Antibody Fv design against a Collinsella TIGR04076 family protein

The target is a TIGR04076 family protein from Collinsella: MRVSCVDQLGACRCHHGHKPGDVFDFDRDRGKMCAMACHVGFPYIDILRYGGTVPGNEPGTAKFCCPEVDTLNVWLAEIVDE

The starting Fv, numbered sequentially along its heavy (HC) and light (LC) chains: VH: QVQLQQSGAELARPGASVKLSCKASGYTSNLYEMQWLKQRPGQGLEWIGAINMLILLLKFTQKFKDKATLTADKSSTTAYMQLSSLASEDSAVYYCARYDLSDYLIDYWGQGTTLTVSS VL: QAVVTQESALTTSPGETVTLTCRSSTGAIREDHIFNWVQEKPDHLFTGLIGGTNDRVPGVPARFSGSLIGDKAALIITGAQTEDEAIYFCALQYTNYWVFGGGTKLTVL

Here is the predicted structure of the unmutated complex.
């Protein structure tokens, strides 16, 4: 499961140091991701992992954002073949 | 090398609509924002809005939220701006510019499209 | 909506150091803010210069640098050249929009 930062809203850069272009393997790299991003991402990633679809997203994908007010990283989760 | 090619000059009547285009070439990454700006004679640049070329997320200044509609065709790497309910104050040069999201840089600019609204 | 304020005009001479400033109506501009400097030369030739405090766009001459001075962002041209005669814009991202300043017309005599 690949998770990528694809946009950033708000006036400030991410204080955890994430930026658009950062790419993580959600199963191996959770220790490298902001805990808040992991927390919000988990339900969407589980939907995809069990073969579900997220409304408003292409099949096998889900978009979500950080739960912060000042910087909202936008993340894209994608099913990937190894 | 990235180039932004904008569509040609437009002449329109009040109340009409026009659709401007901005085609990017020479770069394959879509991790950027295509920004649109307005410049009237004797005035500075006004930022209109932007579209994320990867996920199609939109940003707008409140002033232009009902004036401009931003779309994109990812297969042709072309961004579009439709201006509606045209009035004389919409006469300007309109620019597209690329904002590289990974570097936080506004790096490439289109040549501009002149729009003239007259009765 | 936020306002970005710049000097309307500045005059310098070849070889001099000149500083252009940029102020946000929402408060001090900080290192973690998202902002850019852009140059407009005659015939509507726009080029990006600097992102954030001091990240030069590739190909921009080293005489262009940025800093934060008090509450403002600054564009510094060390050893101005006649080809630097242009209009310089500061642009900031806010919640979900950008604002461009009015631009500073730099004259090099």
């Amino acid at each position: 499961m690949r998770v990528s930062c694809v946009d950033q809203l708000g006036a400030c850069r991410c204080h955890h140091g994430h930026k658009p272009g950062d790419v993580f393997d959600f199963d191996r790299d959770r220790g490298k991701m902001c805990a808040m991003a992991c927390h919000v991402g988990f339900p969407y990633i589980d939907i995809l992992r069990y073969g579900g679809t997220v409304p408003g997203n292409e099949p096998g994908t889900a978009k979500f954002c950080c739960p912060e007010v000042d910087t909202l990283n936008v993340w894209l989760a994608e099913i990937v073949d190894e | 090398q990235v180039q932004l090619q904008q569509s040609g000059a437009e002449l329109a009547r009040p109340g009409a609509s026009v659709k401007l285009s901005c085609k990017a070439s020479g770069y394959t990454s879509n991790l950027y924002e295509m920004q649109w700006l307005k410049q009237r004679p004797g005035q500075g640049l006004e930022w209109i809005g932007a579209i994320n070329m990867l996920i199609l997320l939109l940003k707008f200044t409140q002033k232009f939220k009902d004036k401009a509609t931003l779309t994109a065709d990812k297969s042709s790497t072309t961004a579009y701006m439709q201006l509606s309910s045209l009035a004389s104050e919409d006469s300007a040069v309109y620019y597209c510019a690329r904002y590289d999201l990974s570097d936080y840089l506004i790096d490439y600019w289109g040549q501009g499209t002149t729009l003239t609204v007259s009765s | 909506q936020a306002v970005v304020t710049q000097e309307s005009a500045l005059t310098t001479s070849p070889g001099e150091t000149v500083t252009l400033t940029c102020r946000s109506s929402t408060g001090a501009i900080r290192e973690d803010h998202i902002f850019n400097w852009v140059q407009e030369k005659p015939d509507h030739l726009f080029t990006g210069l600097i992102g954030g405090t001091n990240d030069r766009v590739p190909g921009v001459p080293a005489r262009f640098s940025g800093s934060l001075i008090g509450d403002k962002a600054a564009l510094i041209i060390t050893g101005a050249q006649t080809e630097d005669e242009a209009i310089y814009f500061c642009a900031l991202q806010y919640t979900n929009y950008w604002v461009f300043g009015g631009g500073t017309k730099l004259t090099v005599l």

Every structure here, and every verdict on whether binding rises, falls or holds, is computed rather than measured.

The first round makes LC I34N+Y94F, which is predicted to leave affinity as it is. LC I34 lies against the target's C12 and shares a backbone hydrogen bond with its A11. Asparagine gives these up for a hydrogen bond to target R13, while LC Q93 loses its bond to target G10. LC 94 only grazes the target with either ring. The starting design remains the parent.

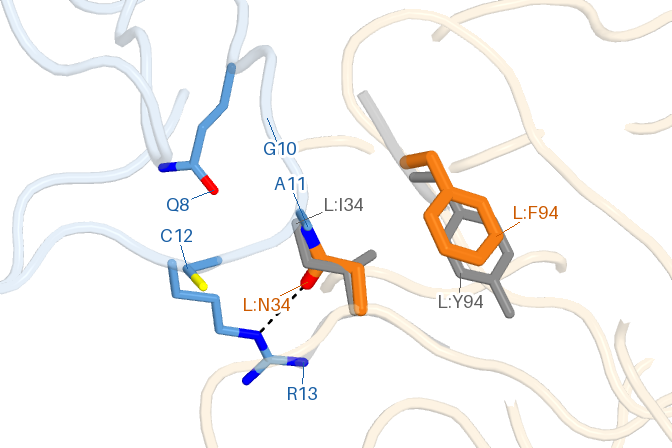
LC I34N+Y94F by target G10, A11, C12 and R13, with old side chains gray, new ones orange and target residues blue. These views use one predicted model apiece and draw its polar contacts as dashes; only those that persist from model to model count as bonds in the text.

The HC I55A + LC R30K variant's affinity is estimated to be close to the parent's. In CDR-H2, alanine keeps the isoleucine's contact with target V6 but no longer reaches K63, which HC L57 picks up, perhaps in compensation. LC R30 only brushes target C12, and lysine finds no steady partner. Neither replacement is kept.

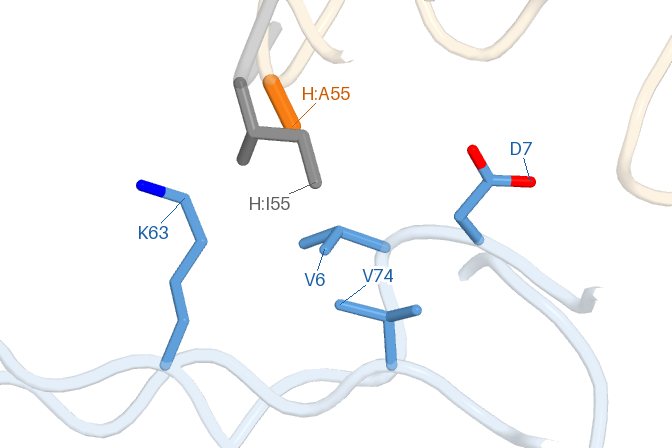
HC I55A by target V6, D7, K63 and V74.

HC L31I, set against the parent, computes as equivalent. This CDR-H1 leucine touches the target's V6 and P20, and isoleucine retains only V6. The P20 contact seems dispensable from this position, and leucine stays.

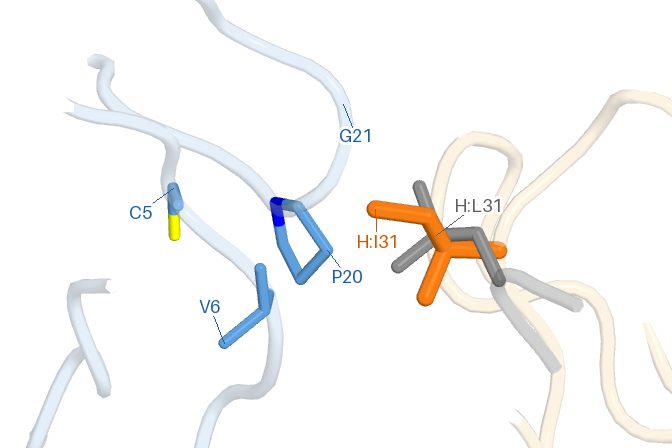
HC L31I by target C5, V6, P20 and G21.

As for LC T53A, it is predicted to bind about the same and is set aside. Neither threonine nor alanine makes steady contact with the target from this CDR-L2 position.

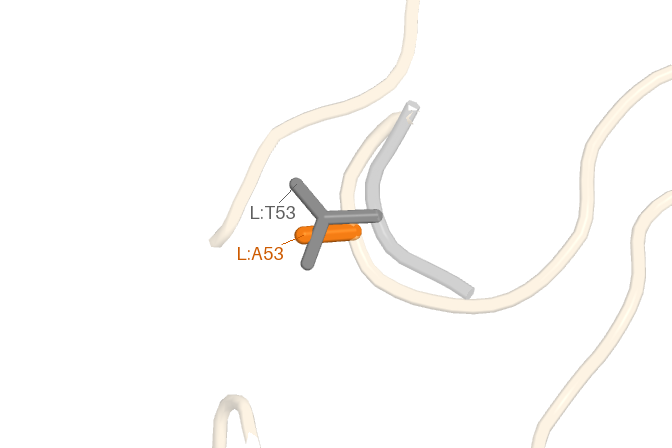
LC T53A, with no target residue close enough to draw.

The HC N52T+Y104R variant may well bind less tightly than the parent, by prediction, and is dropped. HC N52 hydrogen-bonds to the target's D7 and the backbone of V6, whereas threonine hardly reaches D7. In CDR-H3, HC Y104 bonds to target Q8 and rests against Q8, R13 and K19. Arginine keeps the bond but loses K19 and brings a positive charge close to R13. Either replacement could be responsible.

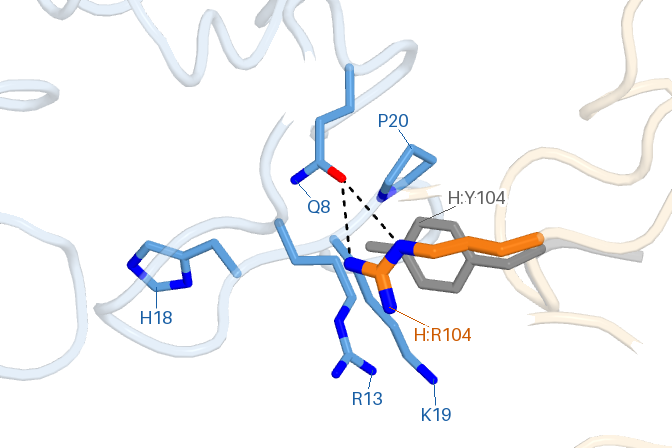
HC Y104R by target Q8, R13, H18, K19 and P20.

HC N52P + LC G52V is predicted to weaken affinity. Proline has no hydrogen-bond donor, and the bonds to target V6 and D7 disappear. The light-chain valine leans on target R13, which the glycine only skirted, and CDR-L1 gains contacts there too, but HC S102 loses its bond to target K19. The gains apparently do not cover the losses, and the parent stands.

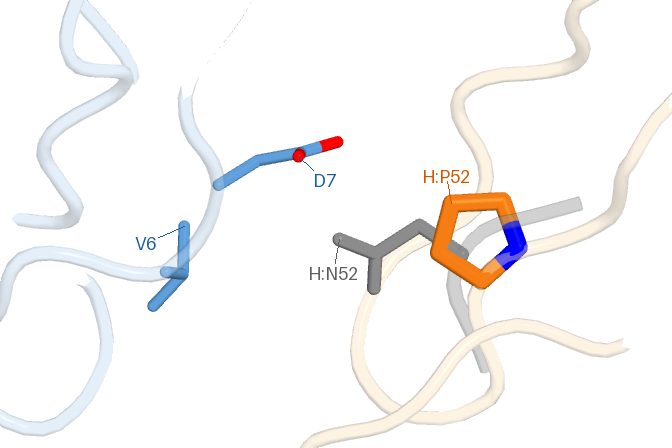
HC N52P by target V6 and D7.

The HC L101K+Y104R variant's affinity is estimated to be far below the parent's, and it is discarded. HC L101 had touched the target's D7 and P20, but the variant cannot be placed reliably, so its contacts are unknown. Adding positive charges to a loop facing target R13 and K19 is a plausible cause.

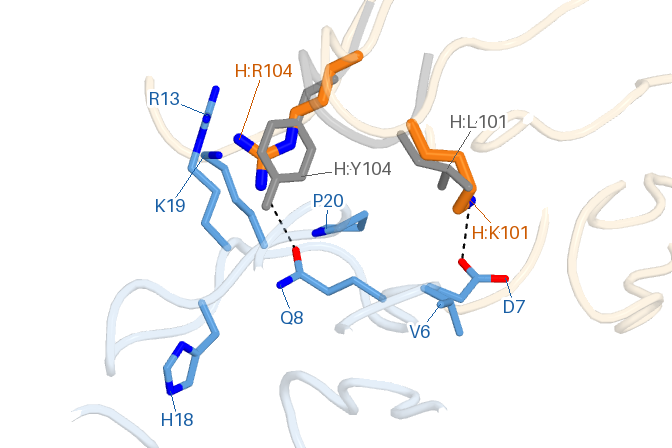
HC L101K+Y104R by target D7, Q8, R13, K19 and P20.

HC Y104K, set against the parent, computes as worse. Lysine keeps the hydrogen bond to target Q8 and contact with R13, but lacks the ring's wider contact with Q8 and K19, and HC S102 shifts its bond from target K19 to P20. This single replacement suggests that a cation is unwelcome beside the target's basic residues. Tyrosine stays.

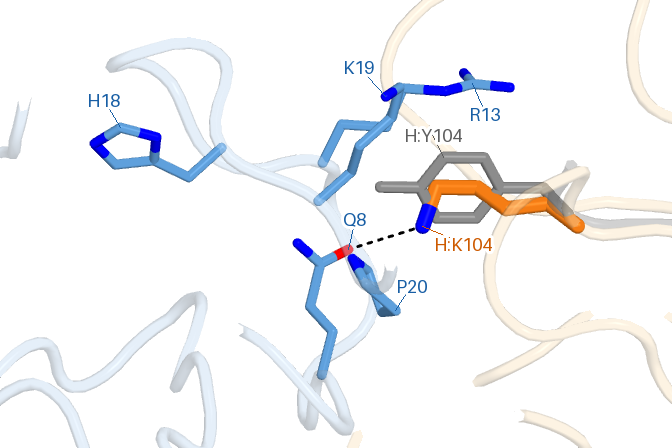
HC Y104K by target Q8, R13, H18, K19 and P20.

As for LC D32N, it is expected to bind about the same. The amide preserves contact with the target's C12 and the backbone bond with R13, losing only the hydrogen bond to H15. Neither that bond nor the negative charge appears essential, and the parent is unchanged.

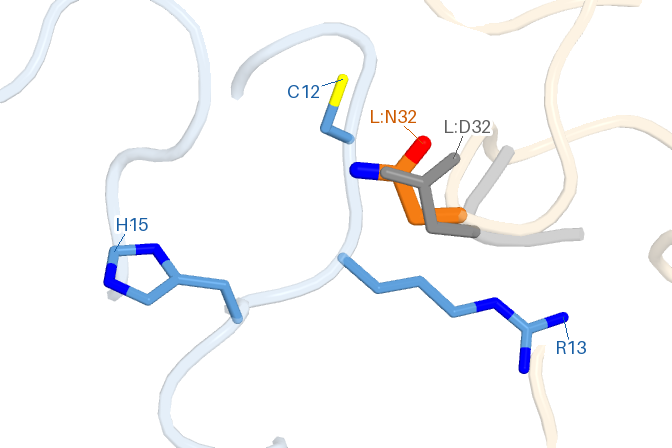
LC D32N by target C12, R13 and H15.

The HC L31V+L101V variant may well bind less tightly in the prediction, and is not kept. At HC 31, valine only skims the target's V6 and P20. At HC 101 it holds P20 but loses D7, while HC Y104 slips off target K19. Shortening both leucines probably leaves this surface poorly covered, though their shares cannot be separated.

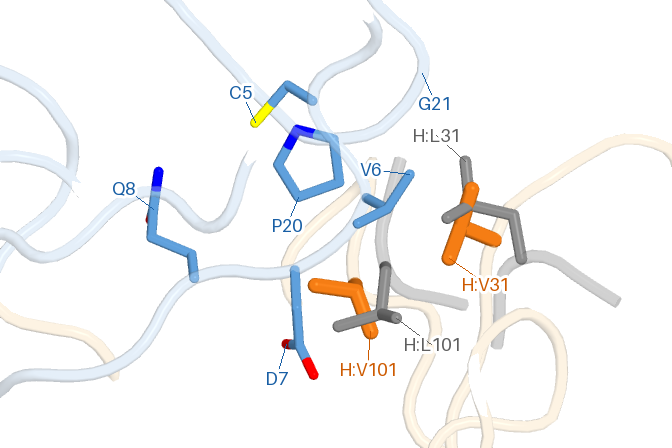
HC L31V+L101V by target V6, D7, P20 and G21.

HC L54F + LC Q93K is predicted to improve affinity. Phenylalanine keeps the leucine's contact with target V6 and extends to L76, covering more of a hydrophobic strand surface. In CDR-L3, lysine bonds to the backbone of target Q8 and G10 as glutamine did, and its charged amine may suit carbonyl oxygens better. LC I34 meanwhile moves from target A11 and C12 toward R13. This round cannot divide the credit, and both replacements enter the new parent.

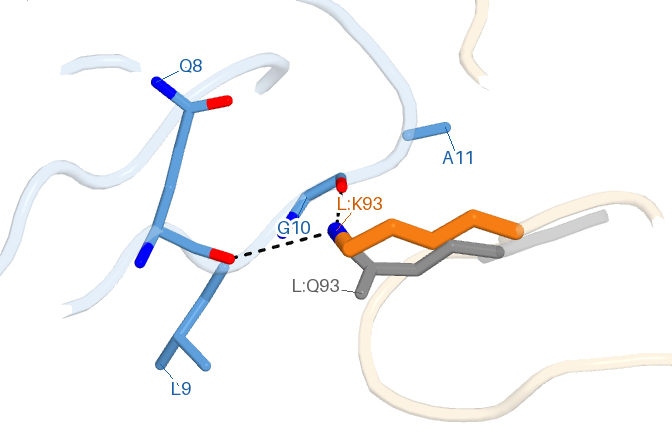
LC Q93K by target Q8, L9, G10 and A11.

The HC I55Q variant's affinity is estimated to be lower than the parent's. Glutamine still touches target V6 but loses K63, as alanine did without evident cost in the earlier parent. Here, though, HC F54 also leaves target L76, and HC L31 slides from V6 and P20 to G21. A polar side chain seems to unsettle this hydrophobic cluster, so isoleucine stays.

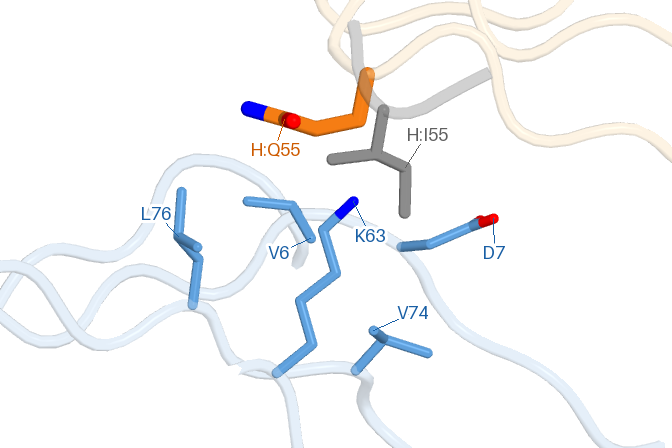
HC I55Q by target V6, K63, V74 and L76.

HC Y104M, set against the parent, computes as better and is carried forward. Methionine gives up the tyrosine's contacts with target Q8 and K19, resting only on R13. Alongside this, LC K93 and LC N96 gain hydrogen bonds to the backbone of target L9, and LC T95 trades its bond with target G10 for close contact. A flexible, neutral side chain may let CDR-L3 seat better without the repulsion that lysine or arginine would bring.

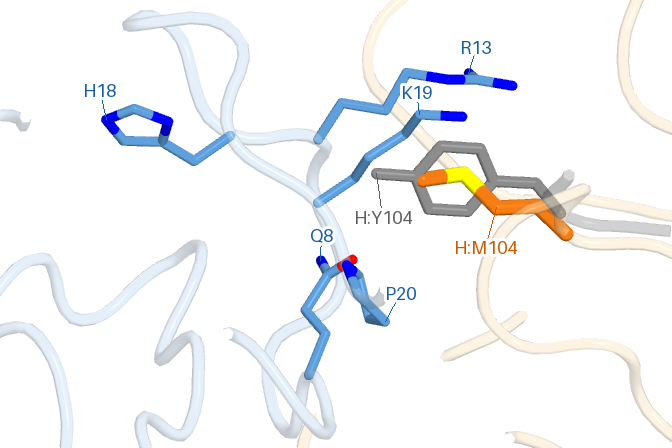
HC Y104M by target Q8, R13, H18, K19 and P20.

As for HC K59N, it is predicted to bind far worse and is rejected. The CDR-H2 lysine forms a salt bridge with the target's D7, while the shorter, neutral asparagine merely grazes L9. The bonds from LC K93 and LC N96 to target L9 also vanish, suggesting that the salt bridge helps hold the neighbouring loop in position.

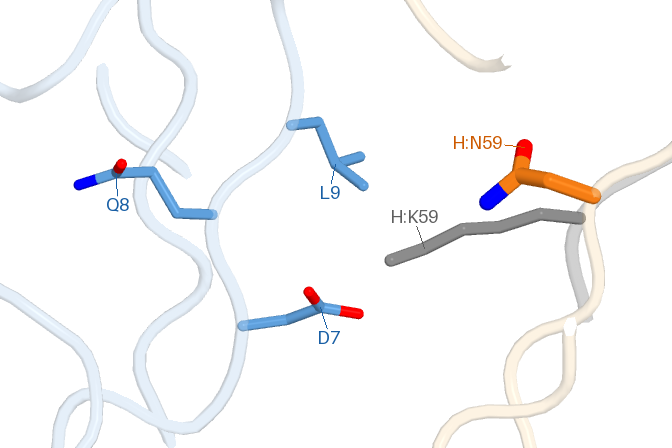
HC K59N by target D7, Q8 and L9.

The HC N52T + LC K93W variant may well bind far less tightly, as modelled. Threonine bonds to target D7 this time but misses the V6 backbone. Tryptophan lies against target L9 and A11 and keeps the G10 bond, yet loses those to Q8 and L9, and LC N96 lets go of L9 too. Added bulk seems a poor substitute for backbone bonds, though either replacement may dominate. Both are dropped.

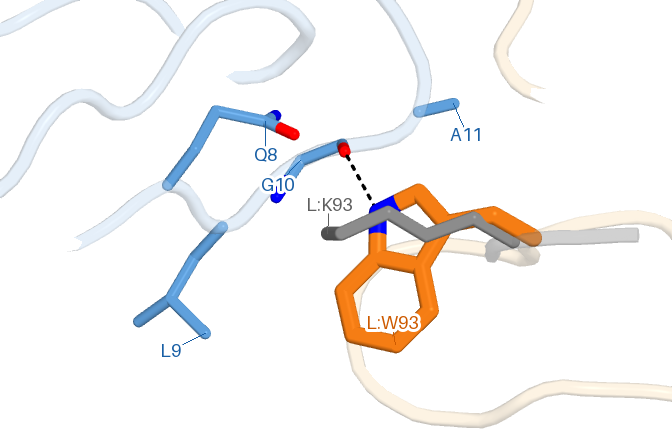
LC K93W by target Q8, L9, G10 and A11.

HC N52S is predicted to weaken affinity sharply. Serine makes only glancing contact with the target's V6 and D7, and the asparagine's hydrogen bonds are gone. This isolates a position previously changed only in pairs. The amide appears to have the length and geometry to engage both residues, which serine, threonine and proline lack, and it stays.

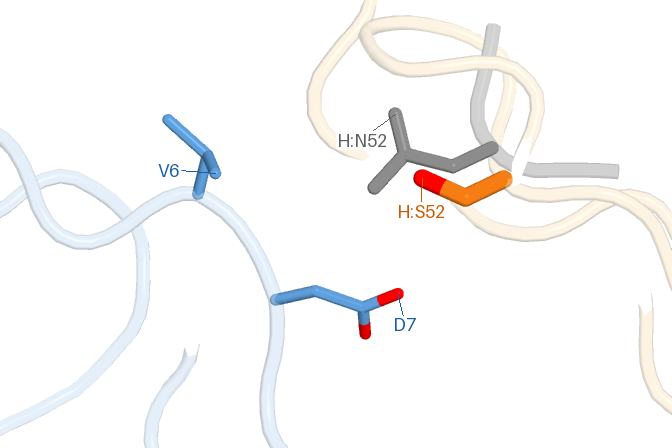
HC N52S by target V6 and D7.

The LC K93Q variant's affinity is estimated to be far below the parent's. The original glutamine still bonds to the backbone of target Q8 and G10 but misses L9, while LC N96 loses target L9 and LC T95 its contact with target G10. The reversion shows that lysine matters in this parent, probably by organizing CDR-L3 against the target loop, and lysine is retained.

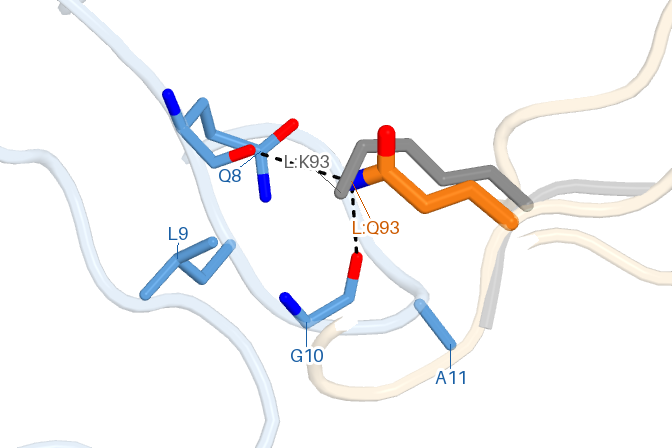
LC K93Q by target Q8, L9, G10 and A11.

HC L31M + LC R30S, set against the parent, computes as equivalent. Methionine covers the target's V6 and P20 as leucine does and also reaches G21, while serine loses only the arginine's faint contact with target C12. Neither is adopted.

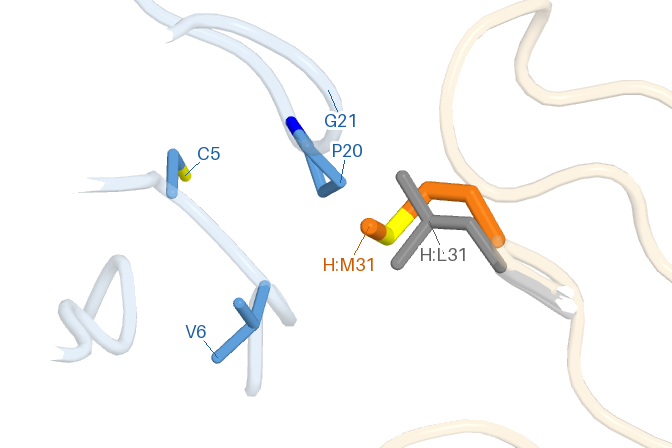
HC L31M by target C5, V6, P20 and G21.

The best design overall carries HC L54F+Y104M + LC Q93K and is predicted to bind far better than the start, with a confidently modelled interface: VH: QVQLQQSGAELARPGASVKLSCKASGYTSNLYEMQWLKQRPGQGLEWIGAINMFILLLKFTQKFKDKATLTADKSSTTAYMQLSSLASEDSAVYYCARYDLSDMLIDYWGQGTTLTVSS VL: QAVVTQESALTTSPGETVTLTCRSSTGAIREDHIFNWVQEKPDHLFTGLIGGTNDRVPGVPARFSGSLIGDKAALIITGAQTEDEAIYFCALKYTNYWVFGGGTKLTVL

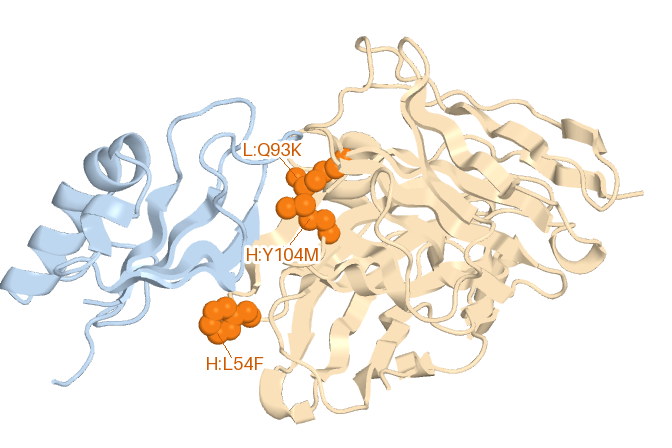
The whole final complex, with the target pale blue, the binder pale orange and side chains that differ from the start as orange spheres.

The predictions favor a binder that grips the target's V6 to G10 stretch with precise polar contacts. They call for asparagine at HC 52 to engage target V6 and D7, lysine at HC 59 to pair with target D7, and lysine at LC 93 to bond to the backbone of target Q8, L9 and G10. A single replacement at any of these carries a large predicted penalty.

Around that core, they favor nonpolar side chains: leucine, isoleucine or methionine at HC 31 over target V6, isoleucine at HC 55, leucine at HC 101 on target P20, and neutral methionine at HC 104 against target R13. Phenylalanine at HC 54 reaches target L76, although its benefit is never isolated. LC 30, 32, 34, 53 and 94 appear tolerant of the replacements tried. The things to avoid are positive charge in CDR-H3 near target R13 and K19, glutamine at HC 55, shortening HC 31 and HC 101 together, and any change that loosens the hold on target D7 or the Q8 to G10 backbone.